A phenylalanine sits in a surface loop of TsaE, with a tyrosine and an arginine in another loop nearby. TsaE is a bacterial protein that helps make the tRNA modification threonylcarbamoyladenosine, and here it is the target for a nanobody.

Target: MRKTTSTEATKKLGQTLAPYLHEGDVVVLSGDLGAGKTQFVQGVAAGLGITDDVVSPTFNIVIEYSSGSVPLYHFDLYRLEDASELEDVGYYDLVEGDGVAFLEWGEKFPEELPYGYLDVSITVSDDGSRVVRVHSVGDRARQLLCVWSNDSRSHLVKTSSKLN

Starting nanobody: EVQLVESGGGLVQTGDSLRLSCAASGSSVRLDDVAWFRQAPGKQRELVARVIGGIYIDYADFAKVRFTISRDTAKQTVYLQMSSLRPEDTAVYYCAVGIGINTYWGQGTQVTVSS

This is the structural model for those sequences.
Amino acid sequence: MRKTTSTEATKKLGQTLAPYLHEGDVVVLSGDLGAGKTQFVQGVAAGLGITDDVVSPTFNIVIEYSSGSVPLYHFDLYRLEDASELEDVGYYDLVEGDGVAFLEWGEKFPEELPYGYLDVSITVSDDGSRVVRVHSVGDRARQLLCVWSNDSRSHLVKTSSKLN
Amino acid sequence: EVQLVESGGGLVQTGDSLRLSCAASGSSVRLDDVAWFRQAPGKQRELVARVIGGIYIDYADFAKVRFTISRDTAKQTVYLQMSSLRPEDTAVYYCAVGIGINTYWGQGTQVTVSS
Repeated sequence: MRKTTSTEATKKLGQTLAPYLHEGDVVVLSGDLGAGKTQFVQGVAAGLGITDDVVSPTFNIVIEYSSGSVPLYHFDLYRLEDASELEDVGYYDLVEGDGVAFLEWGEKFPEELPYGYLDVSITVSDDGSRVVRVHSVGDRARQLLCVWSNDSRSHLVKTSSKLN
Repeated sequence: EVQLVESGGGLVQTGDSLRLSCAASGSSVRLDDVAWFRQAPGKQRELVARVIGGIYIDYADFAKVRFTISRDTAKQTVYLQMSSLRPEDTAVYYCAVGIGINTYWGQGTQVTVSS
């Protein structure tokens, strides 16, 4: 868990994850509209050396970035109403592909998530700050969370005996 | 198939107000996911304001105080009320409507703000 009080802090948190990402990693971004999911992805993209402007994909559904050290596939699944539409937007090809996939609203289709992923939840507190909670699903994601949370730049704090 | 027609642009003075309209035509258009974008010469298209899920409203920083997005579902129309216009607001303004996985764009309306 970590609390962030600015857009820059949320971006910086995302940037700290980038060195540990490998081809095939999947990150599900959950939490309130406007909480900072896209800003988190902007930070990751900067850490991967992506030179493109990273924008919210709500109206594109998916945006692919290839200018960095690993391809980044940025999805926003908010407007999808049925899991069958995932094929229409190339979901399986990209999620199972050679890059890292970031799935805003990925929790909408829980049965379509891969067996391994990192769940990053961003919620807005009453004072306007954000609470970022991270959970891992599967062995690779558990290893990823372990190395990321041990990076002092992340400022992630264990919040219970069940950090995973 | 959905067609979007923006209107209400034009030449105005610094400090003026304008209301842009975006009329949607076609079968069964819900205006739950709508946005205004703008593109100034030599710049990339940028978000101005959006409505997501019919309830969440988000504005670019430059628009938060001066611009208001709204909708009239009965008229199938999306609006952008712009106030306190500045020369840097000069751009082509585009309406976007999301329906399922498809996004429809208007052809744009020019707004020019003179000093």

Every structure and binding outcome here comes from computation rather than experiment. Residues are numbered sequentially along each chain, not by an antibody scheme. Each mutant changes the nanobody and is compared with the parent sequence, meaning the best design so far.

The first mutant pairs Gly100Tyr with Ile101Thr in CDR3. The starting nanobody has no reliable docked position, so neither old residue has known contacts. Once these changes are made, it is predicted to grip the target more loosely. It still doesn't settle, leaving no contacts to explain why.

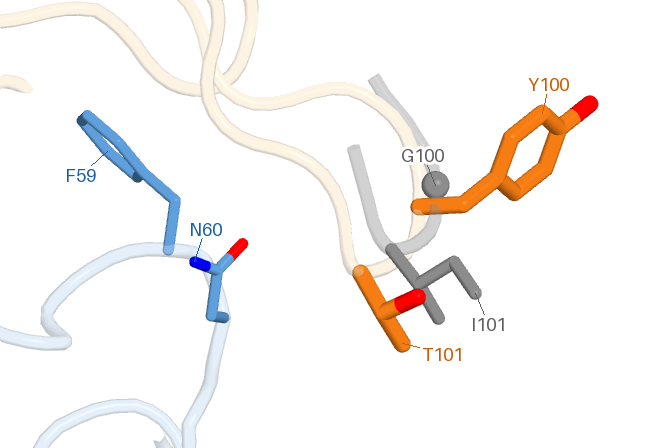
Gly100Tyr and Ile101Thr near target Phe59 and Asn60, with the old binder laid onto the new pose, old side chains gray, new ones orange and target residues blue. In every panel, a dashed line is a polar contact in that particular model; the discussion ignores those that don't recur across predictions.

Next come Tyr56Phe in CDR2 and Ile99Phe in CDR3, again with no known contacts. Under this pair, predicted affinity moves downward. The placement stays uncertain, and the parent stands.

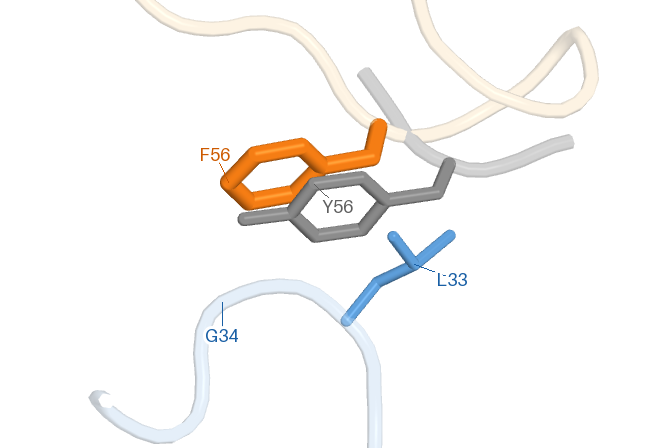
Tyr56Phe beside target Leu33 and Gly34.

Asp33Gly removes a charge from CDR1 while Gly53Met adds a side chain to CDR2, both in the same unplaced parent. If we introduce them, we expect looser binding. Again there is no trustworthy interface to interpret.

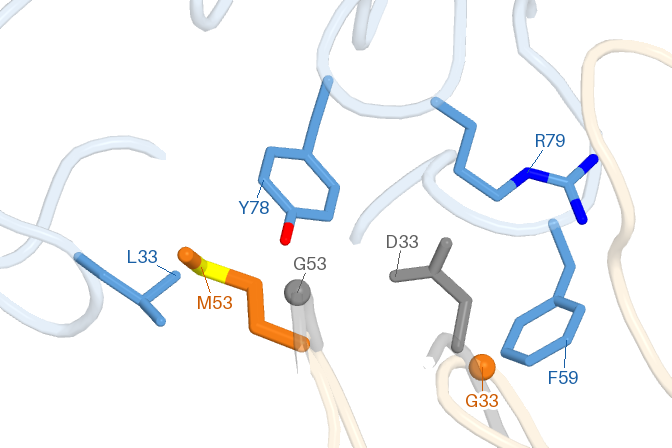
Asp33Gly and Gly53Met with target Leu33, Phe59, Tyr78 and Arg79.

Arg50Phe and Ile52Val replace two CDR2 residues with no established partners. Predicted affinity following these changes turns out higher, and both are kept. The nanobody now docks, with Phe50 against target Ser56, Thr58 and Phe59, and Val52 against target Thr58, Phe59, Tyr78 and Arg79. A ring plausibly suits this uncharged loop better than arginine, though the two changes share the credit.

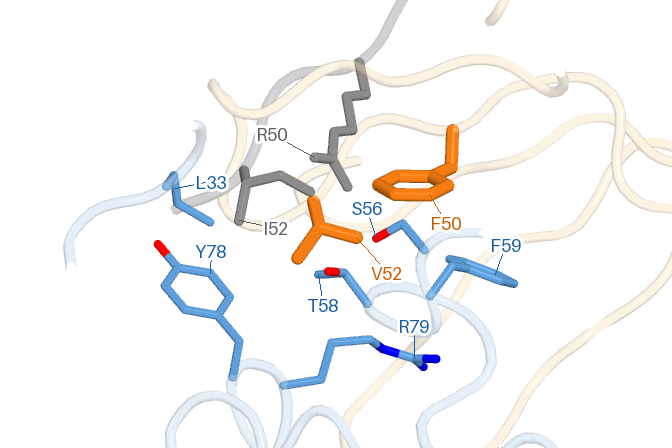
Arg50Phe and Ile52Val with target Ser56, Thr58, Phe59, Tyr78 and Arg79.

Let's talk about Val52Ile with Tyr56Ile. Val52 has the four neighbors just described, and Tyr56 rests on target Leu33 and Thr58. The pair hurts predicted binding badly, and the model can no longer place the nanobody. Isoleucine may lack tyrosine's reach, but either change could contribute.

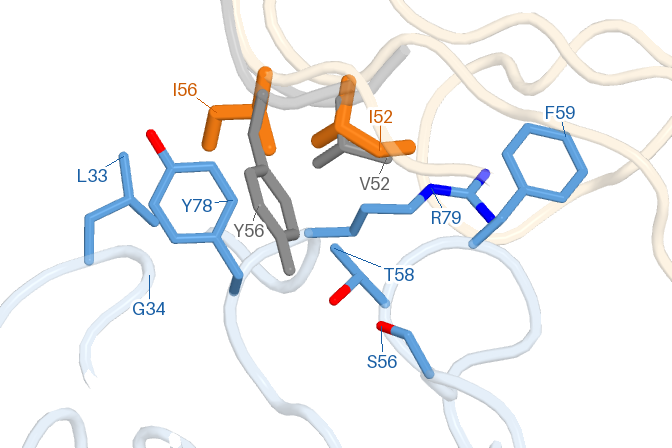
Val52Ile and Tyr56Ile with target Leu33, Thr58, Phe59, Tyr78 and Arg79.

Val34Pro alters a CDR1 residue that only grazes target Phe59, and Tyr56Val replaces the ring lying on target Leu33 and Thr58. Scoring them suggests much poorer binding. The docking is lost, perhaps because proline distorts the backbone, valine is too short, or both.

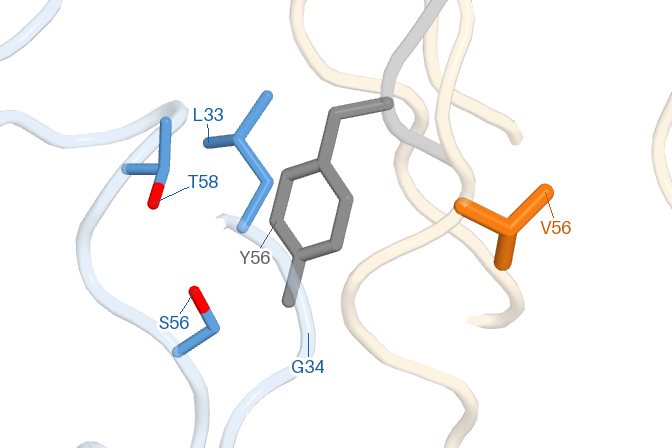
Tyr56Val with target Leu33, Gly34, Ser56 and Thr58.

Asn102His changes a CDR3 residue that just brushes target Arg79. Once it is made, the nanobody is expected to grip more tightly, so His102 joins the parent sequence. The histidine also only brushes Arg79, while framework Leu47 gains contact with target Val55. The local contacts don't explain the gain, which may come from a small shift in seating.

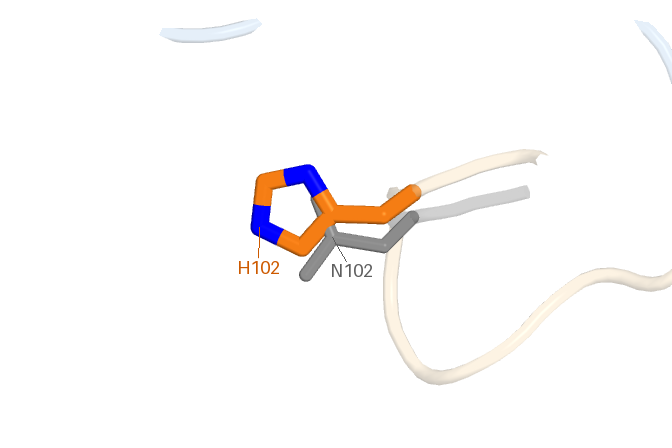
Asn102His, with no target residue close enough to draw.

Val34Ser and Phe50Met act on the valine at the edge of target Phe59 and the ring covering target Ser56, Thr58 and Phe59. Under these changes, computed affinity moves downward. Ser34 still grazes Phe59, and Met50 retains only Phe59. A few contacts appear elsewhere, including a backbone hydrogen bond from His102 to target Arg79, but the nanobody's Asp33 loses its salt bridge to that arginine and Leu47 lets go. Flexible methionine probably covers the loop less well than a flat ring.

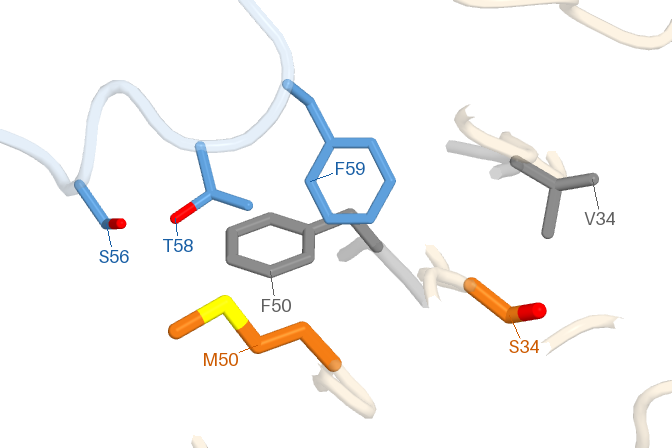
Val34Ser and Phe50Met with target Ser56, Thr58 and Phe59.

Val52Asn replaces the valine nestled among target Thr58, Phe59, Tyr78 and Arg79. If we introduce it, what we see in the model is far looser binding, with no stable placement. The two side chains are similar in size, so the likely cost is burying a polar amide against aromatic rings.

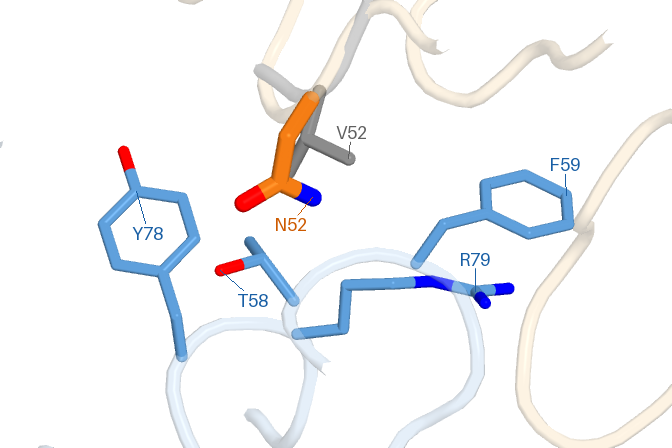
Val52Asn, laid onto the parent's pose, with target Thr58, Phe59, Tyr78 and Arg79.

Now take Asp33Lys with Tyr56Gly. The aspartate touches target Phe59 and forms the salt bridge to Arg79, while the tyrosine leans on target Leu33. Predicted affinity turns out far lower, and the docking dissolves. Lysine would face another positive charge and glycine has no side chain to pack, so either could be responsible.

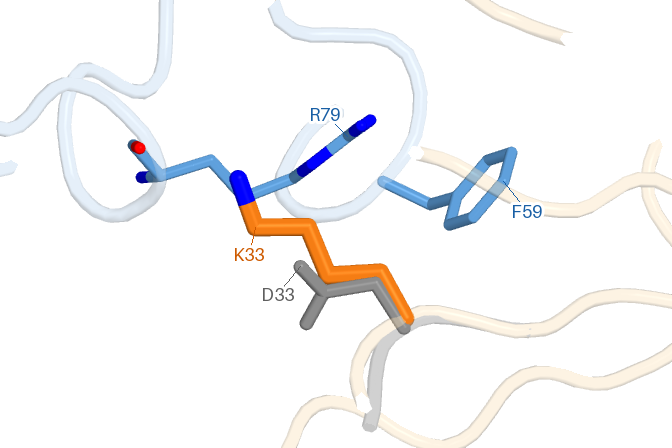
Asp33Lys, laid onto the parent's pose, with target Phe59 and Arg79.

Consider Ala96Trp and Ile101Asp in CDR3. Ala96 sits against target Phe59, and Ile101 fills a patch formed by target Ile61, Leu80, Glu85, Asp88 and Val89. Together they do severe harm to predicted binding, leaving no reliable pose. Tryptophan may crowd Phe59, and aspartate would put a negative charge into a greasy patch bordered by two acids.

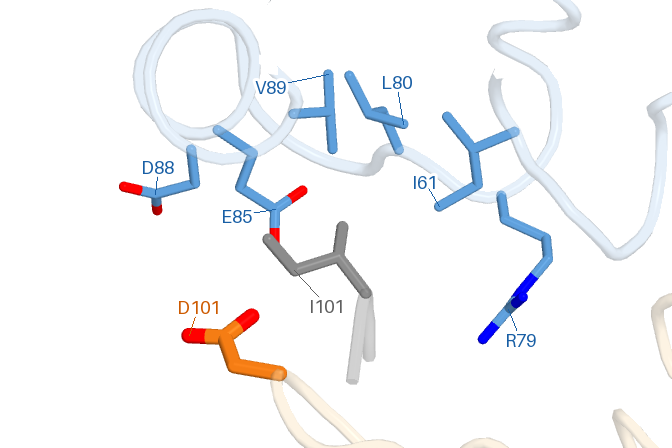
Ile101Asp, laid onto the parent's pose, with target Ile61, Leu80, Glu85, Asp88 and Val89.

Phe50Arg and Tyr56Ser replace the rings resting on the target's Ser56, Thr58 and Phe59 and on its Leu33, respectively. Scoring suggests much poorer binding. The nanobody is adrift again, as it was whenever it carried Arg50, presumably for want of hydrophobic packing.

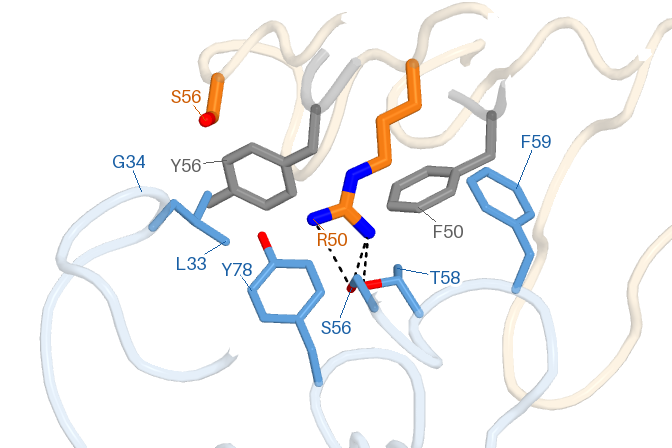
Phe50Arg and Tyr56Ser with target Leu33, Ser56, Thr58 and Phe59.

Gly53Lys changes a CDR2 residue with no consistent contact, and Thr103Asn a CDR3 residue touching target Phe59. Once both are made, the modelled grip is tighter, and they carry forward. Lys53 lies along target Tyr78 and Arg79, hydrogen bonds to the Tyr78 backbone and forms a salt bridge with Glu81, although it also comes near the target's positive Lys108. Asn103 keeps Phe59 and adds a hydrogen bond to Arg79, while the nanobody's Asp33 slips off Phe59. The new polar links probably explain the gain, but we can't divide it between the changes.

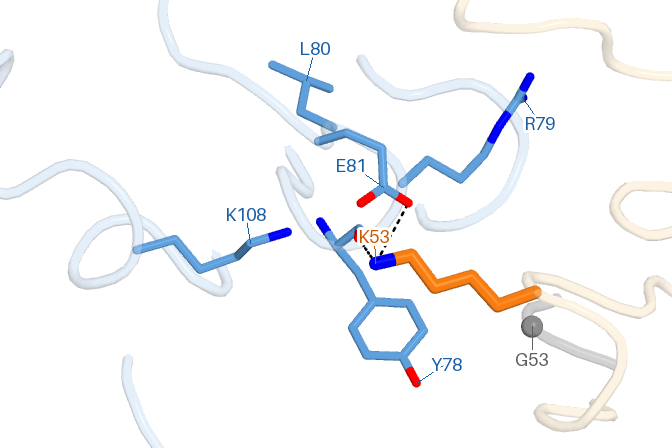
Gly53Lys with target Tyr78, Arg79, Glu81 and Lys108.

Gly98Asp adds an acid where CDR3 skims target Phe59 and Arg79. Under this change, predicted affinity moves sharply downward, and no dependable pose remains. A nearby arginine looks inviting, but there may be no room for a side chain, or the loop may need glycine's flexibility.

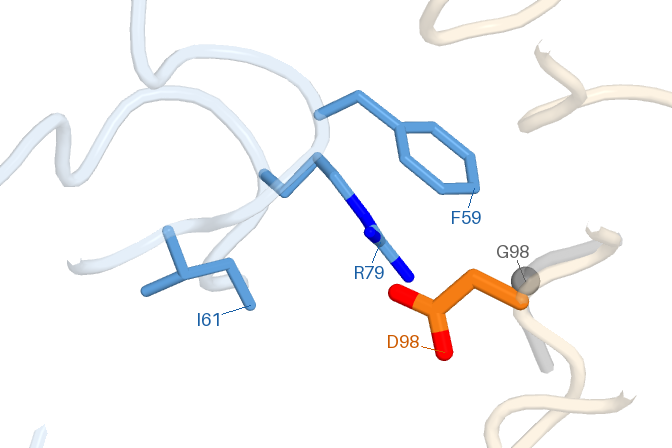
Gly98Asp, laid onto the parent's pose, with target Phe59, Ile61 and Arg79.

Tyr56Phe returns, now with Ile101Tyr. In this parent, Tyr56 touches target Leu33, Thr58 and Tyr78, and Ile101 occupies its patch around target Ile61 and Leu80. If we introduce both, we expect looser binding. Phe56 loses Tyr78. Tyr101 gains a hydrogen bond to target Asp88 but gives up Ile61 and Leu80, and the nanobody's Asp33 regains Phe59. The gains apparently don't repay the lost packing.

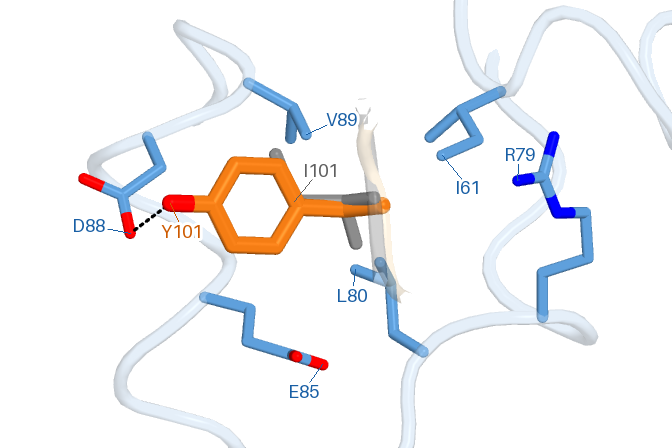
Ile101Tyr with target Ile61, Leu80, Glu85, Asp88 and Val89.

Val52Ile also returns, alongside Tyr56Arg. The valine meets target Thr58, Phe59, Tyr78 and Arg79, and the tyrosine meets target Leu33, Thr58 and Tyr78. Computed affinity turns out lower. Yet both new residues keep those neighbors, and Arg56 adds a salt bridge to target Asp76, so the contacts don't explain the drop. Isoleucine at 52 can evidently be accommodated, which hints that position 56 drove the earlier collapse with Tyr56Ile.

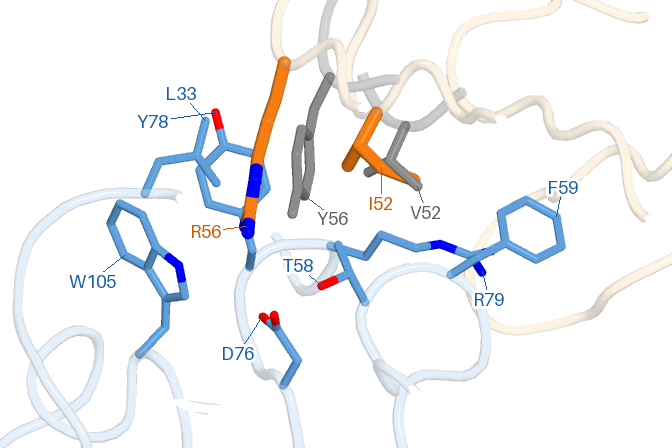
Val52Ile and Tyr56Arg with target Leu33, Thr58, Phe59, Asp76, Tyr78 and Arg79.

Then there is Val52Phe with Ile101Val, enlarging the residue between target Phe59 and Tyr78 and trimming the one beside target Ile61 and Leu80. The pair greatly hurts predicted binding. Phe52 reaches target Leu33 but loses Phe59 and Arg79, whereas Val101 loses only target Asp88. The nanobody's Asp33 salt bridge and Lys53 hydrogen bond also vanish. The bulky ring may pry the surfaces apart, though it isn't tested alone.

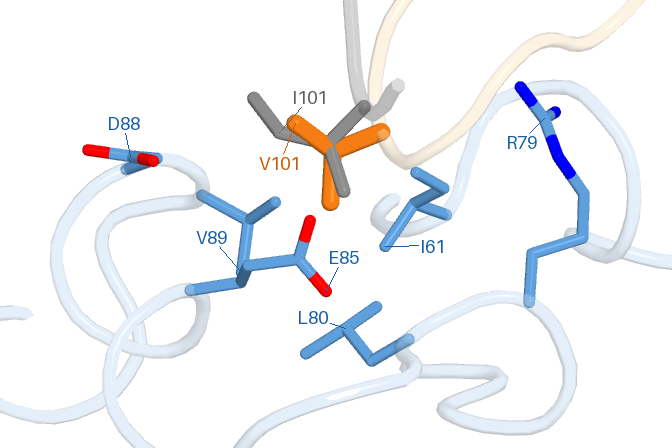
Ile101Val with target Ile61, Leu80, Glu85, Asp88 and Val89.

The best design overall carries Arg50Phe, Ile52Val, Gly53Lys, Asn102His and Thr103Asn. It is predicted to bind far better than the start, with moderate confidence in its interface.

Final nanobody: EVQLVESGGGLVQTGDSLRLSCAASGSSVRLDDVAWFRQAPGKQRELVAFVVKGIYIDYADFAKVRFTISRDTAKQTVYLQMSSLRPEDTAVYYCAVGIGIHNYWGQGTQVTVSS

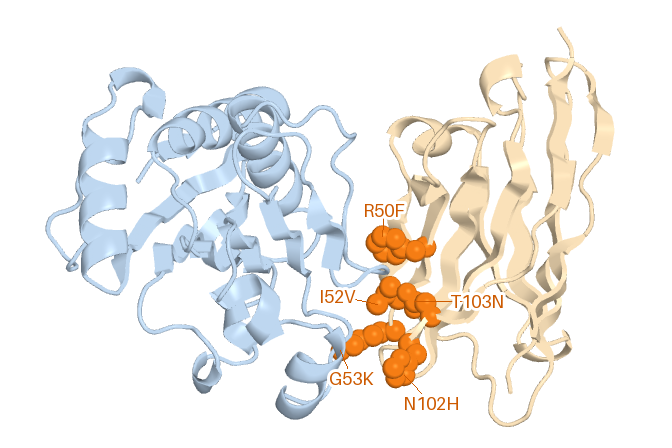
The final complex, with the target pale blue, the nanobody pale orange and side chains that differ from the start as orange spheres.

What the predictions favor for TsaE is a close fit around its Phe59. The nanobody surrounds that ring with Ala35, Phe37, Phe50, Val52, Ala96 and Asn103. Position 50 does best with an aromatic ring, 52 with a compact hydrophobic side chain, and 56 with a tyrosine reaching target Leu33, Thr58 and Tyr78. A second anchor is Ile101, whose branched hydrocarbon suits the patch at target Ile61, Leu80 and Val89.

Polar partners complete the fit. Target Arg79 takes a salt bridge from Asp33 and hydrogen bonds from Asn103 and the Gly100 backbone, while Lys53 reaches target Glu81. Histidine is favored at 102, for unclear reasons.

The clearest changes to avoid are asparagine at 52 and aspartate at 98. Paired changes also warn against bulk at 52 or 96, short side chains at 56, proline at 34, arginine at 50, a positive charge at 33 and an acid at 101. An extra hydrogen bond or salt bridge does not by itself promise better predicted binding.